# A minibinder at the helical surface of a Flavobacteriales mobilization protein

The target, a mobilization protein from Flavobacteriales: MHNPKEIKRLKREYRRLYQNQWARQNRNKHEIRFTLTKEEYAEIKAYCQQESCKPTPLAKELLISYCKGVVFIPNREQLLACAKDLGLAINRIHSNGADELTLQKLLSAETQLLNYLKT

The starting minibinder, 68 residues long: DFFSELDKVMFKHIERIAKFKGGGYFYEDKELKKVFLFYSIARKLLAEKQGDKKNVKKYNKLIKILKQ

This is the structural model for those sequences.
Amino acid sequence: MHNPKEIKRLKREYRRLYQNQWARQNRNKHEIRFTLTKEEYAEIKAYCQQESCKPTPLAKELLISYCKGVVFIPNREQLLACAKDLGLAINRIHSNGADELTLQKLLSAETQLLNYLKT
Amino acid sequence: DFFSELDKVMFKHIERIAKFKGGGYFYEDKELKKVFLFYSIARKLLAEKQGDKKNVKKYNKLIKILKQ
Repeated sequence: MHNPKEIKRLKREYRRLYQNQWARQNRNKHEIRFTLTKEEYAEIKAYCQQESCKPTPLAKELLISYCKGVVFIPNREQLLACAKDLGLAINRIHSNGADELTLQKLLSAETQLLNYLKT
Repeated sequence: DFFSELDKVMFKHIERIAKFKGGGYFYEDKELKKVFLFYSIARKLLAEKQGDKKNVKKYNKLIKILKQ
């Protein structure tokens, strides 16, 4: 069993090593901070709860996408489902022409796409 | 006119991407570009079946832009 002086020395050494490791891991990271009104925070929190995401990662992705000149798309599953429905509509138009079922599938896909783009 | 609204929103997204970078290459969202491409192809095919030559020309132009 270690004596009290040895334990105290080991605790100091552990804290020193942990602090050095943390500093090394975070040397190349930068932060951006901004203040939100009560209403702005409530809107962001409600959106994140609905979409099962977190505010900080969402804000980061939106800012990076804007700077890169791309549209940020927070839920790509909806976009891929829309692409699948449009592909099916294309195949039906090719095979069967513009019947009522084909037009319904096309309108459904377009409605999903428009709703996705408005958010 | 539902299709007009979607076309307007789609064009705004394409225009915003084109205007963002003033002197370099843009990073483009390939999945969104693919969805816009499929939409334009579906509308072109429908316009062909309906004999709507005006919309065939319109969506052919959009398809060319989206394939670049």

The site lay mostly on helices in the target's C-terminal half. Binder helix 1 rested against target L107, E110, L113, L114 and L117. Binder helix 2 ran along a largely hydrophobic surface that included target L79, A83, L86, I90 and I93, with salt bridges to target R76 and E110. The binder loop between these helices met target residues Y66 to G69.

All structures and binding effects described here were predicted by a model, and experiments might show something different. Each mutant was made from the current lead, meaning the best design so far, and compared with it. Replacements were always in the binder.

## The hydrophobic face and the connecting loop

The first mutant, F36E, put a carboxylate in place of a helix 2 ring that lay against target L113 and L117. With this replacement, the target was predicted to be held more weakly, and the starting design remained the current lead. The model could not place the mutant reliably. A likely reason was the cost of stripping water from a charged group beside leucines that offered nothing in return.

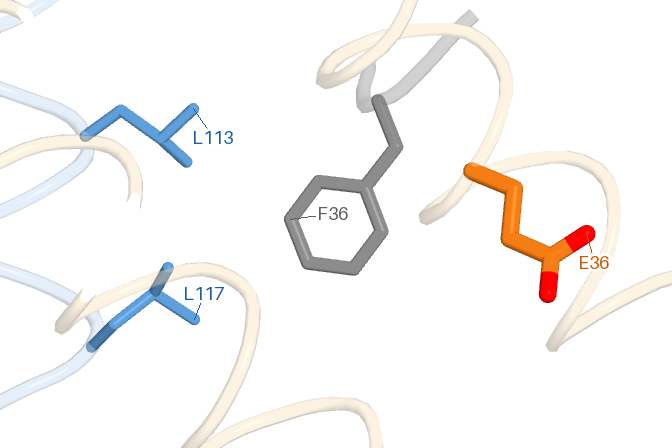
F36E laid onto the earlier pose, with the old side chain gray, the new one orange, and target L113 and L117 blue. In every panel, a dashed line is a polar contact in that particular model; a bond that most other predictions lack is treated as absent in the text.

E5D+L6M+F20S changed helix 1 and the loop. Binder E5 had touched target L114 and paired with K118, binder L6 had met target E110, L113 and L114, and binder F20 had covered target Y66 to G69. For this mutant, predicted binding was about steady, and it was not kept. Binder M6 retained the leucine's partners, D5 only grazed target L114, and binder S20 had no lasting contact. The pose shifted, and gains such as a hydrogen bond from binder Y39 to target E110 may have offset the losses.

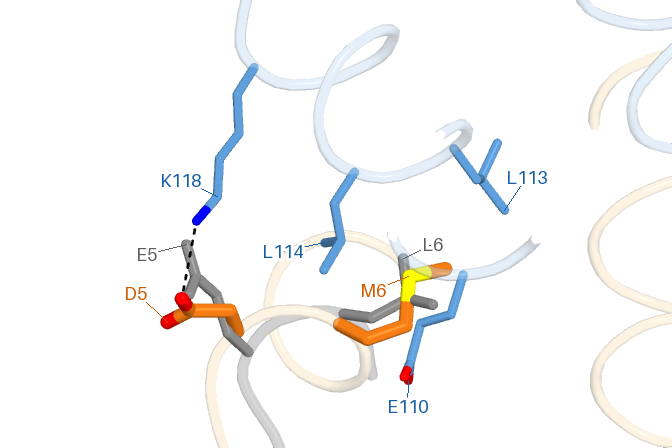
L6M and E5D near target E110, L113, L114 and K118, with the old binder laid onto the new pose.

F20V changed only the loop phenylalanine that lay across target Y66 to G69. Here modelled binding improved greatly, and the mutant became the current lead. The valine merely brushed target K68 and V70, and binder H13 lost its contact with target L117, so the contacts did not explain the gain. Perhaps a smaller loop residue let the helices settle more comfortably.

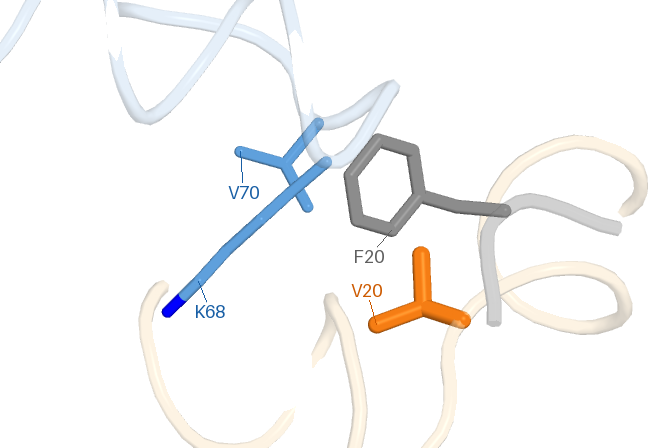
F20V beside target K68 and V70, with the old binder laid onto the new pose.

## The middle of helix 2 and its neighbours

V20L+F38A+Y39V lengthened the loop residue that brushed target K68 and V70 and replaced two rings. Binder F38 had covered target A83, L86, G87 and I90, while binder Y39 had leaned on target E110. This mutant's engagement with the target was predicted to fade sharply, and no dependable pose emerged. Loss of aromatic packing was a plausible cause, though none of the replacements was tested alone.

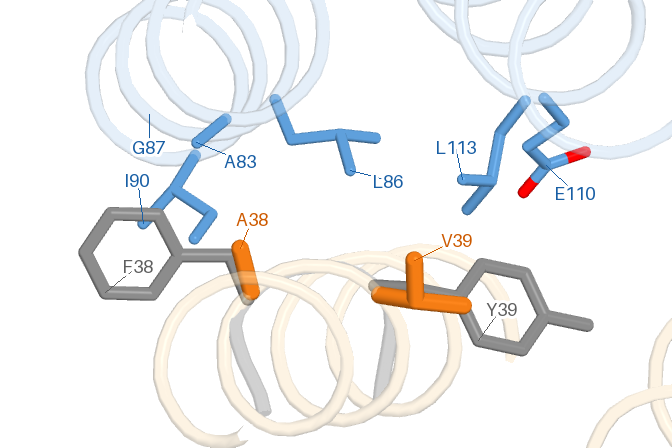
F38A and Y39V laid onto the earlier pose, with target A83, L86, G87, I90, E110 and L113.

F38Y added a hydroxyl to the ring that sat on target A83, L86, G87 and I90. Set against the current lead, its computed affinity came out behind. The tyrosine kept these partners except G87. Elsewhere, binder E31 left target L80, while other contacts appeared, including binder Y25 with target E61. The mostly nonpolar patch probably suited an unsubstituted ring better than one bearing a polar group.

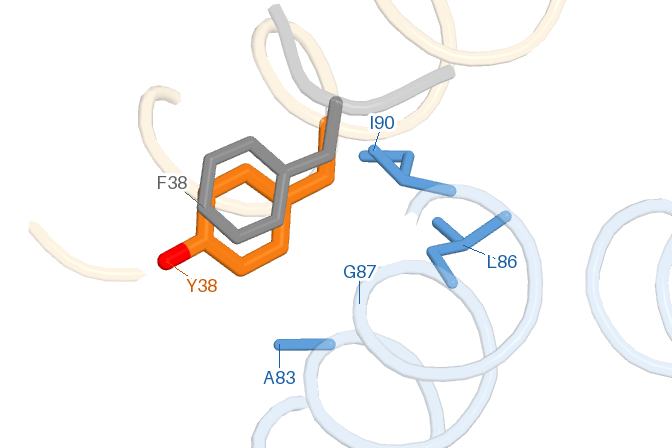
F38Y against target A83, L86, G87 and I90.

R16Y+E28N+R43Q neutralized three binder charges. R16 had lightly touched target G69 and V71, while binder E28 and R43 had formed salt bridges with target K68 and E110, respectively. Predicted binding deteriorated greatly after these replacements, and the binder's position became uncertain. Amides can form hydrogen bonds but not ion pairs, so the lost salt bridges may have mattered, although the three effects could not be separated.

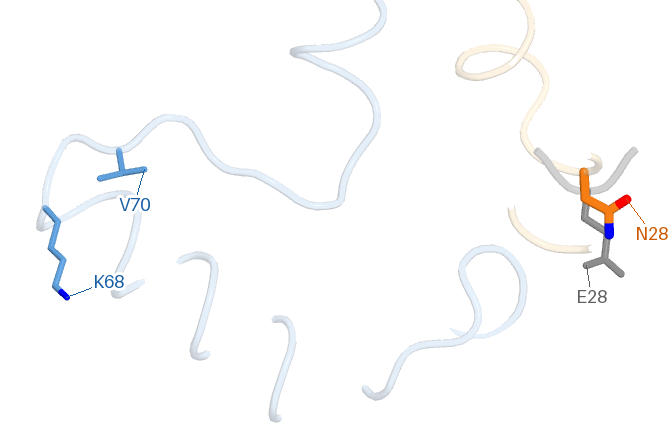
E28N beside target K68 and V70.

V35A trimmed a helix 2 side chain that nestled among target L79, A83 and L113. With alanine there, the target was expected to be held far more weakly. The model found no convincing arrangement for the complex. Removing two methyl groups probably left a gap in the middle of the hydrophobic face, a cost that alanine's greater liking for helices could not repay.

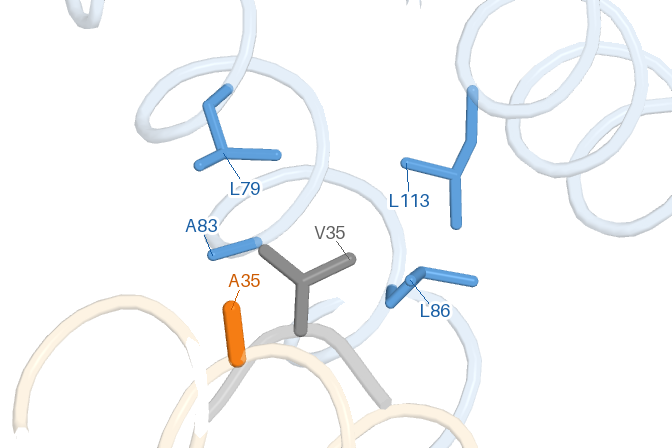
V35A laid onto the earlier pose, among target L79, A83, L86 and L113.

F3M+E5R+Y39H involved both helices. In the current lead, binder F3 had no consistent partner, E5 paired with target K118, and binder Y39 rested on target E110. For this mutant, predicted binding was higher, and all three replacements were carried forward. Binder H39 kept the packing and added a hydrogen bond to target E110, which binder M3 skimmed. Binder R5 lay on target L114 despite the like charge of nearby K118, and binder A42 gained target L106. The hydrogen bond was an appealing explanation, but no mutant isolated it.

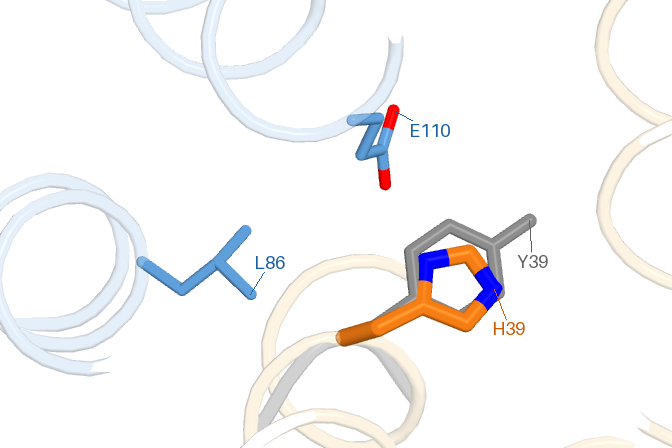
Y39H beside target L86 and E110.

## The ends of helix 2 and the patch around target L117

L45M replaced a leucine, toward the C-terminal end of helix 2, that touched target I93 and H94. Modelled binding improved, and this mutant became the current lead. The methionine kept those partners and also reached target I90, suggesting that a longer, flexible chain fitted the surface better. The pose shifted too, bringing binder H13 onto target L117 and binder E28 onto target L79, while binder D29 lost its salt bridge to target R76.

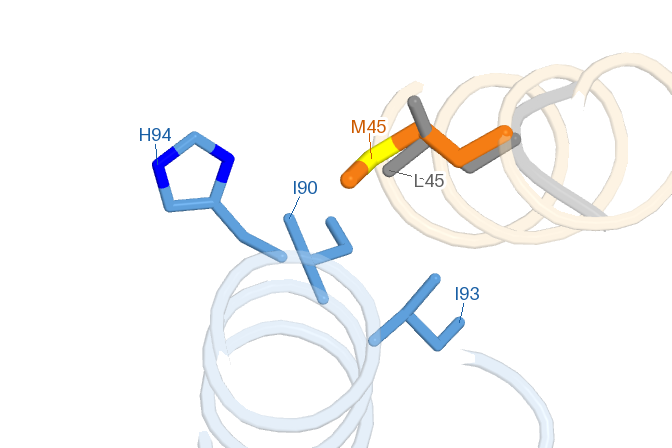
L45M with target I90, I93 and H94, the old binder laid onto the new pose.

Y27F removed a hydroxyl at the other end of helix 2, where the tyrosine had packed against target L62 and I73 and hydrogen-bonded to the backbone of L62. Engagement with the target was predicted to fall steeply. The phenylalanine made no stable contact, the pose moved, and binder E28 left target L79. The hydroxyl had probably anchored the ring, so that losing the hydrogen bond also cost the packing.

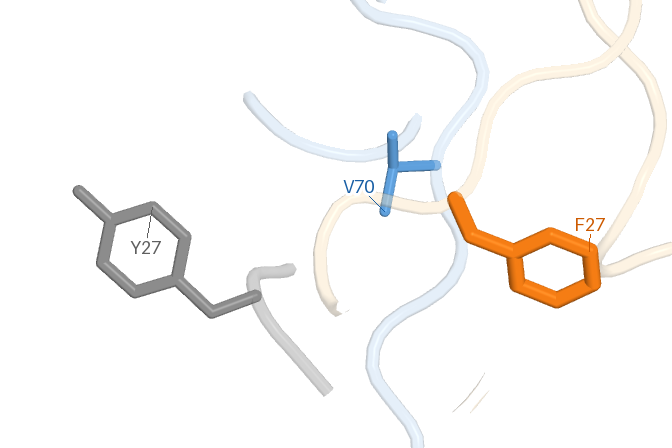
Y27F near target V70, with the old binder laid onto the new pose.

F36Q put a neutral amide where the ring had met target L113 and L117. Its predicted affinity came out far behind that of the current lead, with no trustworthy pose to inspect. Taken with F36E, this suggested that charge was not the whole problem, since an uncharged polar side chain also served these leucines poorly.

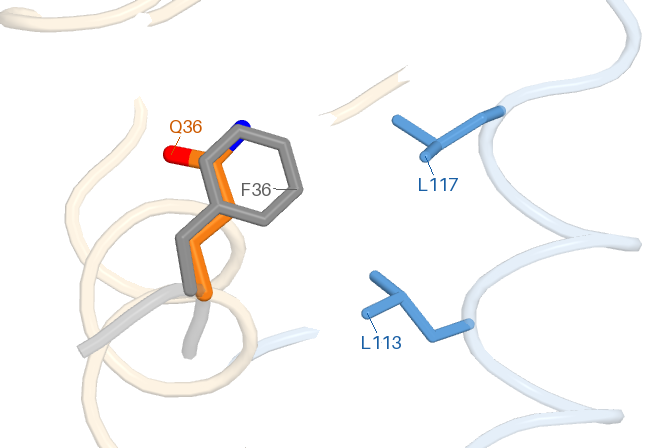
F36Q laid onto the earlier pose, beside target L113 and L117.

V9S placed a small polar residue in helix 1, where the valine had touched target L114, L117 and T119. Computed binding remained comparable, and the current lead kept its valine. The serine touched only target L117. The lost packing apparently contributed little, showing that a residue could lie in the interface without carrying much of it.

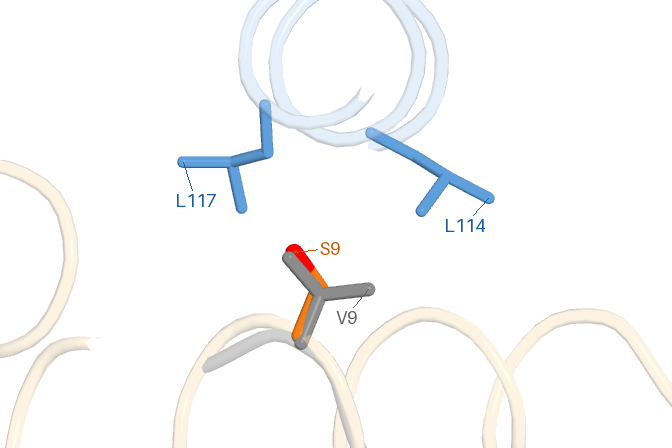
V9S near target L114 and L117, with the old binder laid onto the new pose.

## Along helix 2 and across to helix 1

F26Y+R43Q+K49I changed the loop and helix 2. Binder F26 had touched target E43 and I44, binder R43 had lain on target L106 and paired with E110, and binder K49 had met target I93 and G97. With these replacements, the target was predicted to be held much more weakly. The model settled on no reliable pose. The lost salt bridge was one suspect, as R43Q had appeared in another poorly ranked mutant, but either companion could have been responsible.

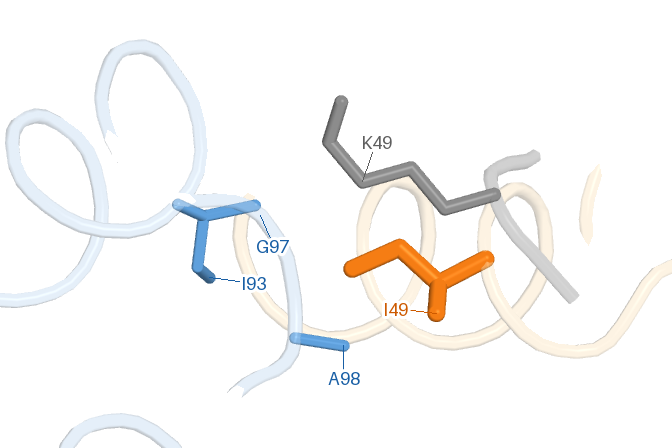
K49I laid onto the earlier pose, near target I93, G97 and A98.

I41T exchanged an isoleucine resting on target I90 for a smaller, more polar residue with similar branching. For this mutant, modelled binding was much lower, and its placement was unresolved. Threonine probably covered target I90 less well while bringing a hydroxyl to a nonpolar contact.

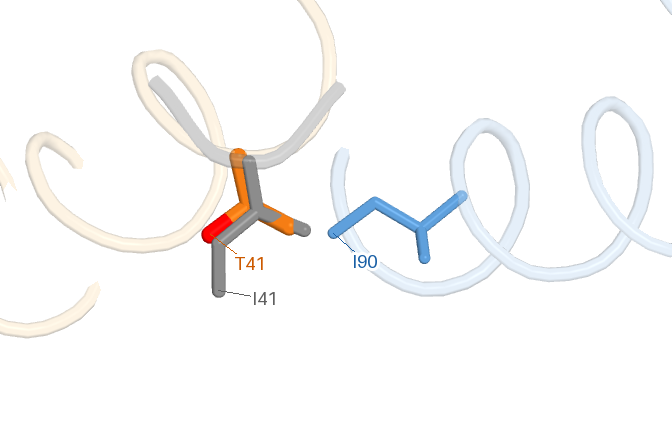
I41T laid onto the earlier pose, beside target I90.

K34F put an aromatic ring in place of a lysine that touched target A83. Here predicted binding suffered. In a shifted pose, the phenylalanine met target E13 and L17, outside the original site. Binder E28, V35 and F38 lost their contacts with target L79, C82 and G87, respectively. The new packing seemed to come at the expense of how helix 2 was seated.

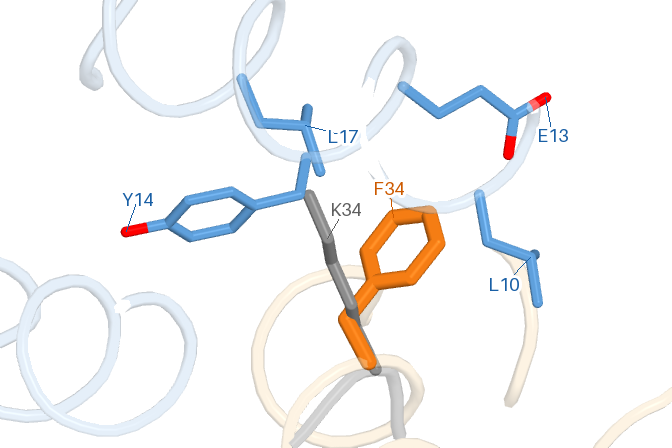
K34F with target L10, E13, Y14 and L17, the old binder laid onto the new pose.

F36V offered target L113 and L117 a small hydrophobic side chain in place of the ring they had touched. The mutant's engagement was expected to weaken greatly, and no clear binding mode emerged. Together with the glutamate and glutamine results, this implied that the position needed bulk and reach as well as nonpolar character.

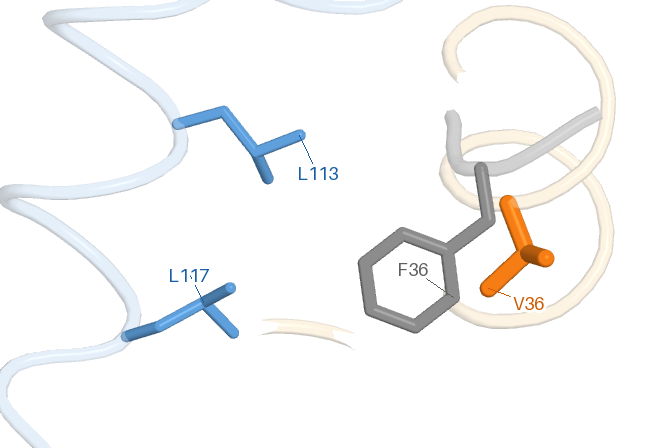
F36V laid onto the earlier pose, next to target L113 and L117.

K49Y replaced the lysine that lay along target I93 and G97. Against the current lead, its computed affinity came out far behind. Without a credible pose, the contacts offered no explanation. Lysine can pack with its slender hydrocarbon chain while leaving its charge in water, and perhaps neither tyrosine nor the isoleucine tried earlier in combination could fill that role.

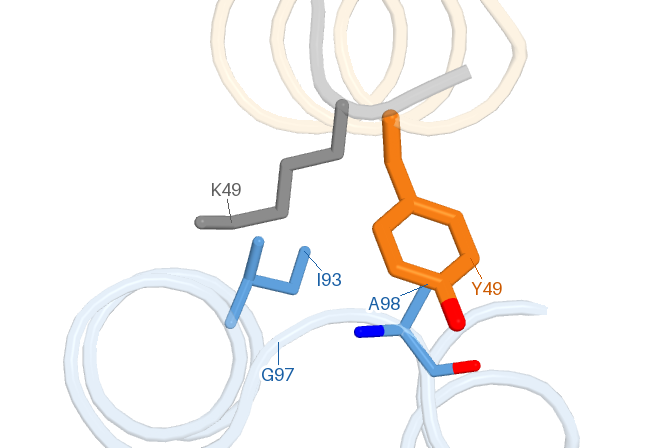
K49Y laid onto the earlier pose, near target I93, G97 and A98.

F2D+H13R+K34H altered both helices. Binder F2 had spread over target L107, E110, T111 and L114, binder H13 had touched target L117, and binder K34 had met target A83. Predicted binding deteriorated. Binder D2 and H34 found no steady partners, and R13 only skimmed target L117. Trading a ring for a negative charge near target E110 was one plausible cost. However, the pose shifted and shed the same helix 2 contacts as with K34F, so losing the lysine may also have contributed.

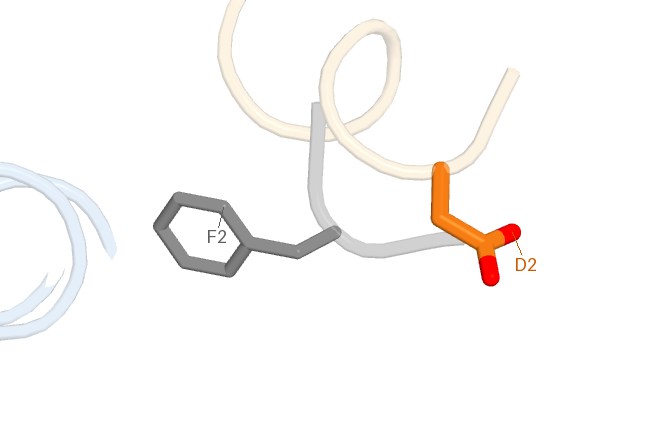
F2D with the old binder laid onto the new pose and no target residue close enough to be drawn.

In L6T+Y27F+R43H, the replaced leucine had touched target E110, L113 and L114. The tyrosine had lain on target L62 and I73, with its hydrogen bond to the L62 backbone, and the arginine had met target L106 and paired with E110. With this set, the target was expected to be held far more weakly, and the model could not position the binder with confidence. Y27F alone had produced a large predicted loss and might have sufficed here, leaving the other two effects unknown.

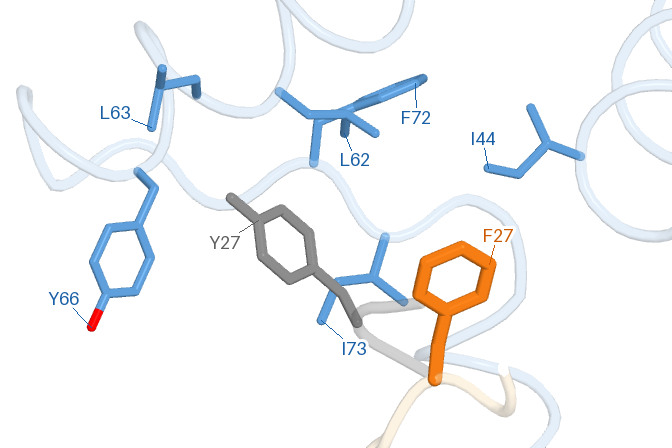
Y27F laid onto the earlier pose, among target I44, L62, L63, Y66, F72 and I73.

## The whole interface

The best design overall carried F3M+E5R+F20V+Y39H+L45M and was predicted to bind far better than the starting minibinder.

Its sequence: DFMSRLDKVMFKHIERIAKVKGGGYFYEDKELKKVFLFHSIARKMLAEKQGDKKNVKKYNKLIKILKQ

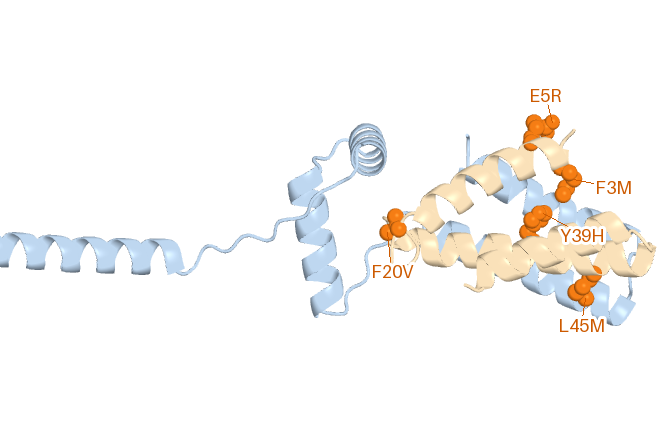
The whole final complex, with the target pale blue, the binder pale orange, and side chains that differ from the start as orange spheres.

The predictions favored a closely fitted hydrophobic face on binder helix 2. It had valine at 35 against target L79, A83 and L113, phenylalanine at 36 against target L113 and L117, and phenylalanine at 38 and isoleucine at 41 around target I90. Methionine at binder position 45 extended it across target I90, I93 and H94. In the binder loop, valine was preferred to phenylalanine at 20, for reasons the contacts left unclear.

Around that face, the predictions favored particular polar groups. The clearest was the hydroxyl of binder Y27, bonded to the backbone of target L62. Binder H39 and R43 both engaged target E110, though their value was inferred only from combined replacements. Lysine fared better than the alternatives tried at binder positions 34 and 49. On helix 1, position 9 tolerated serine, while the case for hydrophobic residues at 2 and 6 remained tentative.

The changes to avoid, by these predictions, were shrinking the hydrophobic residues of helix 2 or making them polar, removing the hydroxyl at binder position 27 or adding one at 38, and placing aromatic rings at 34 or 49.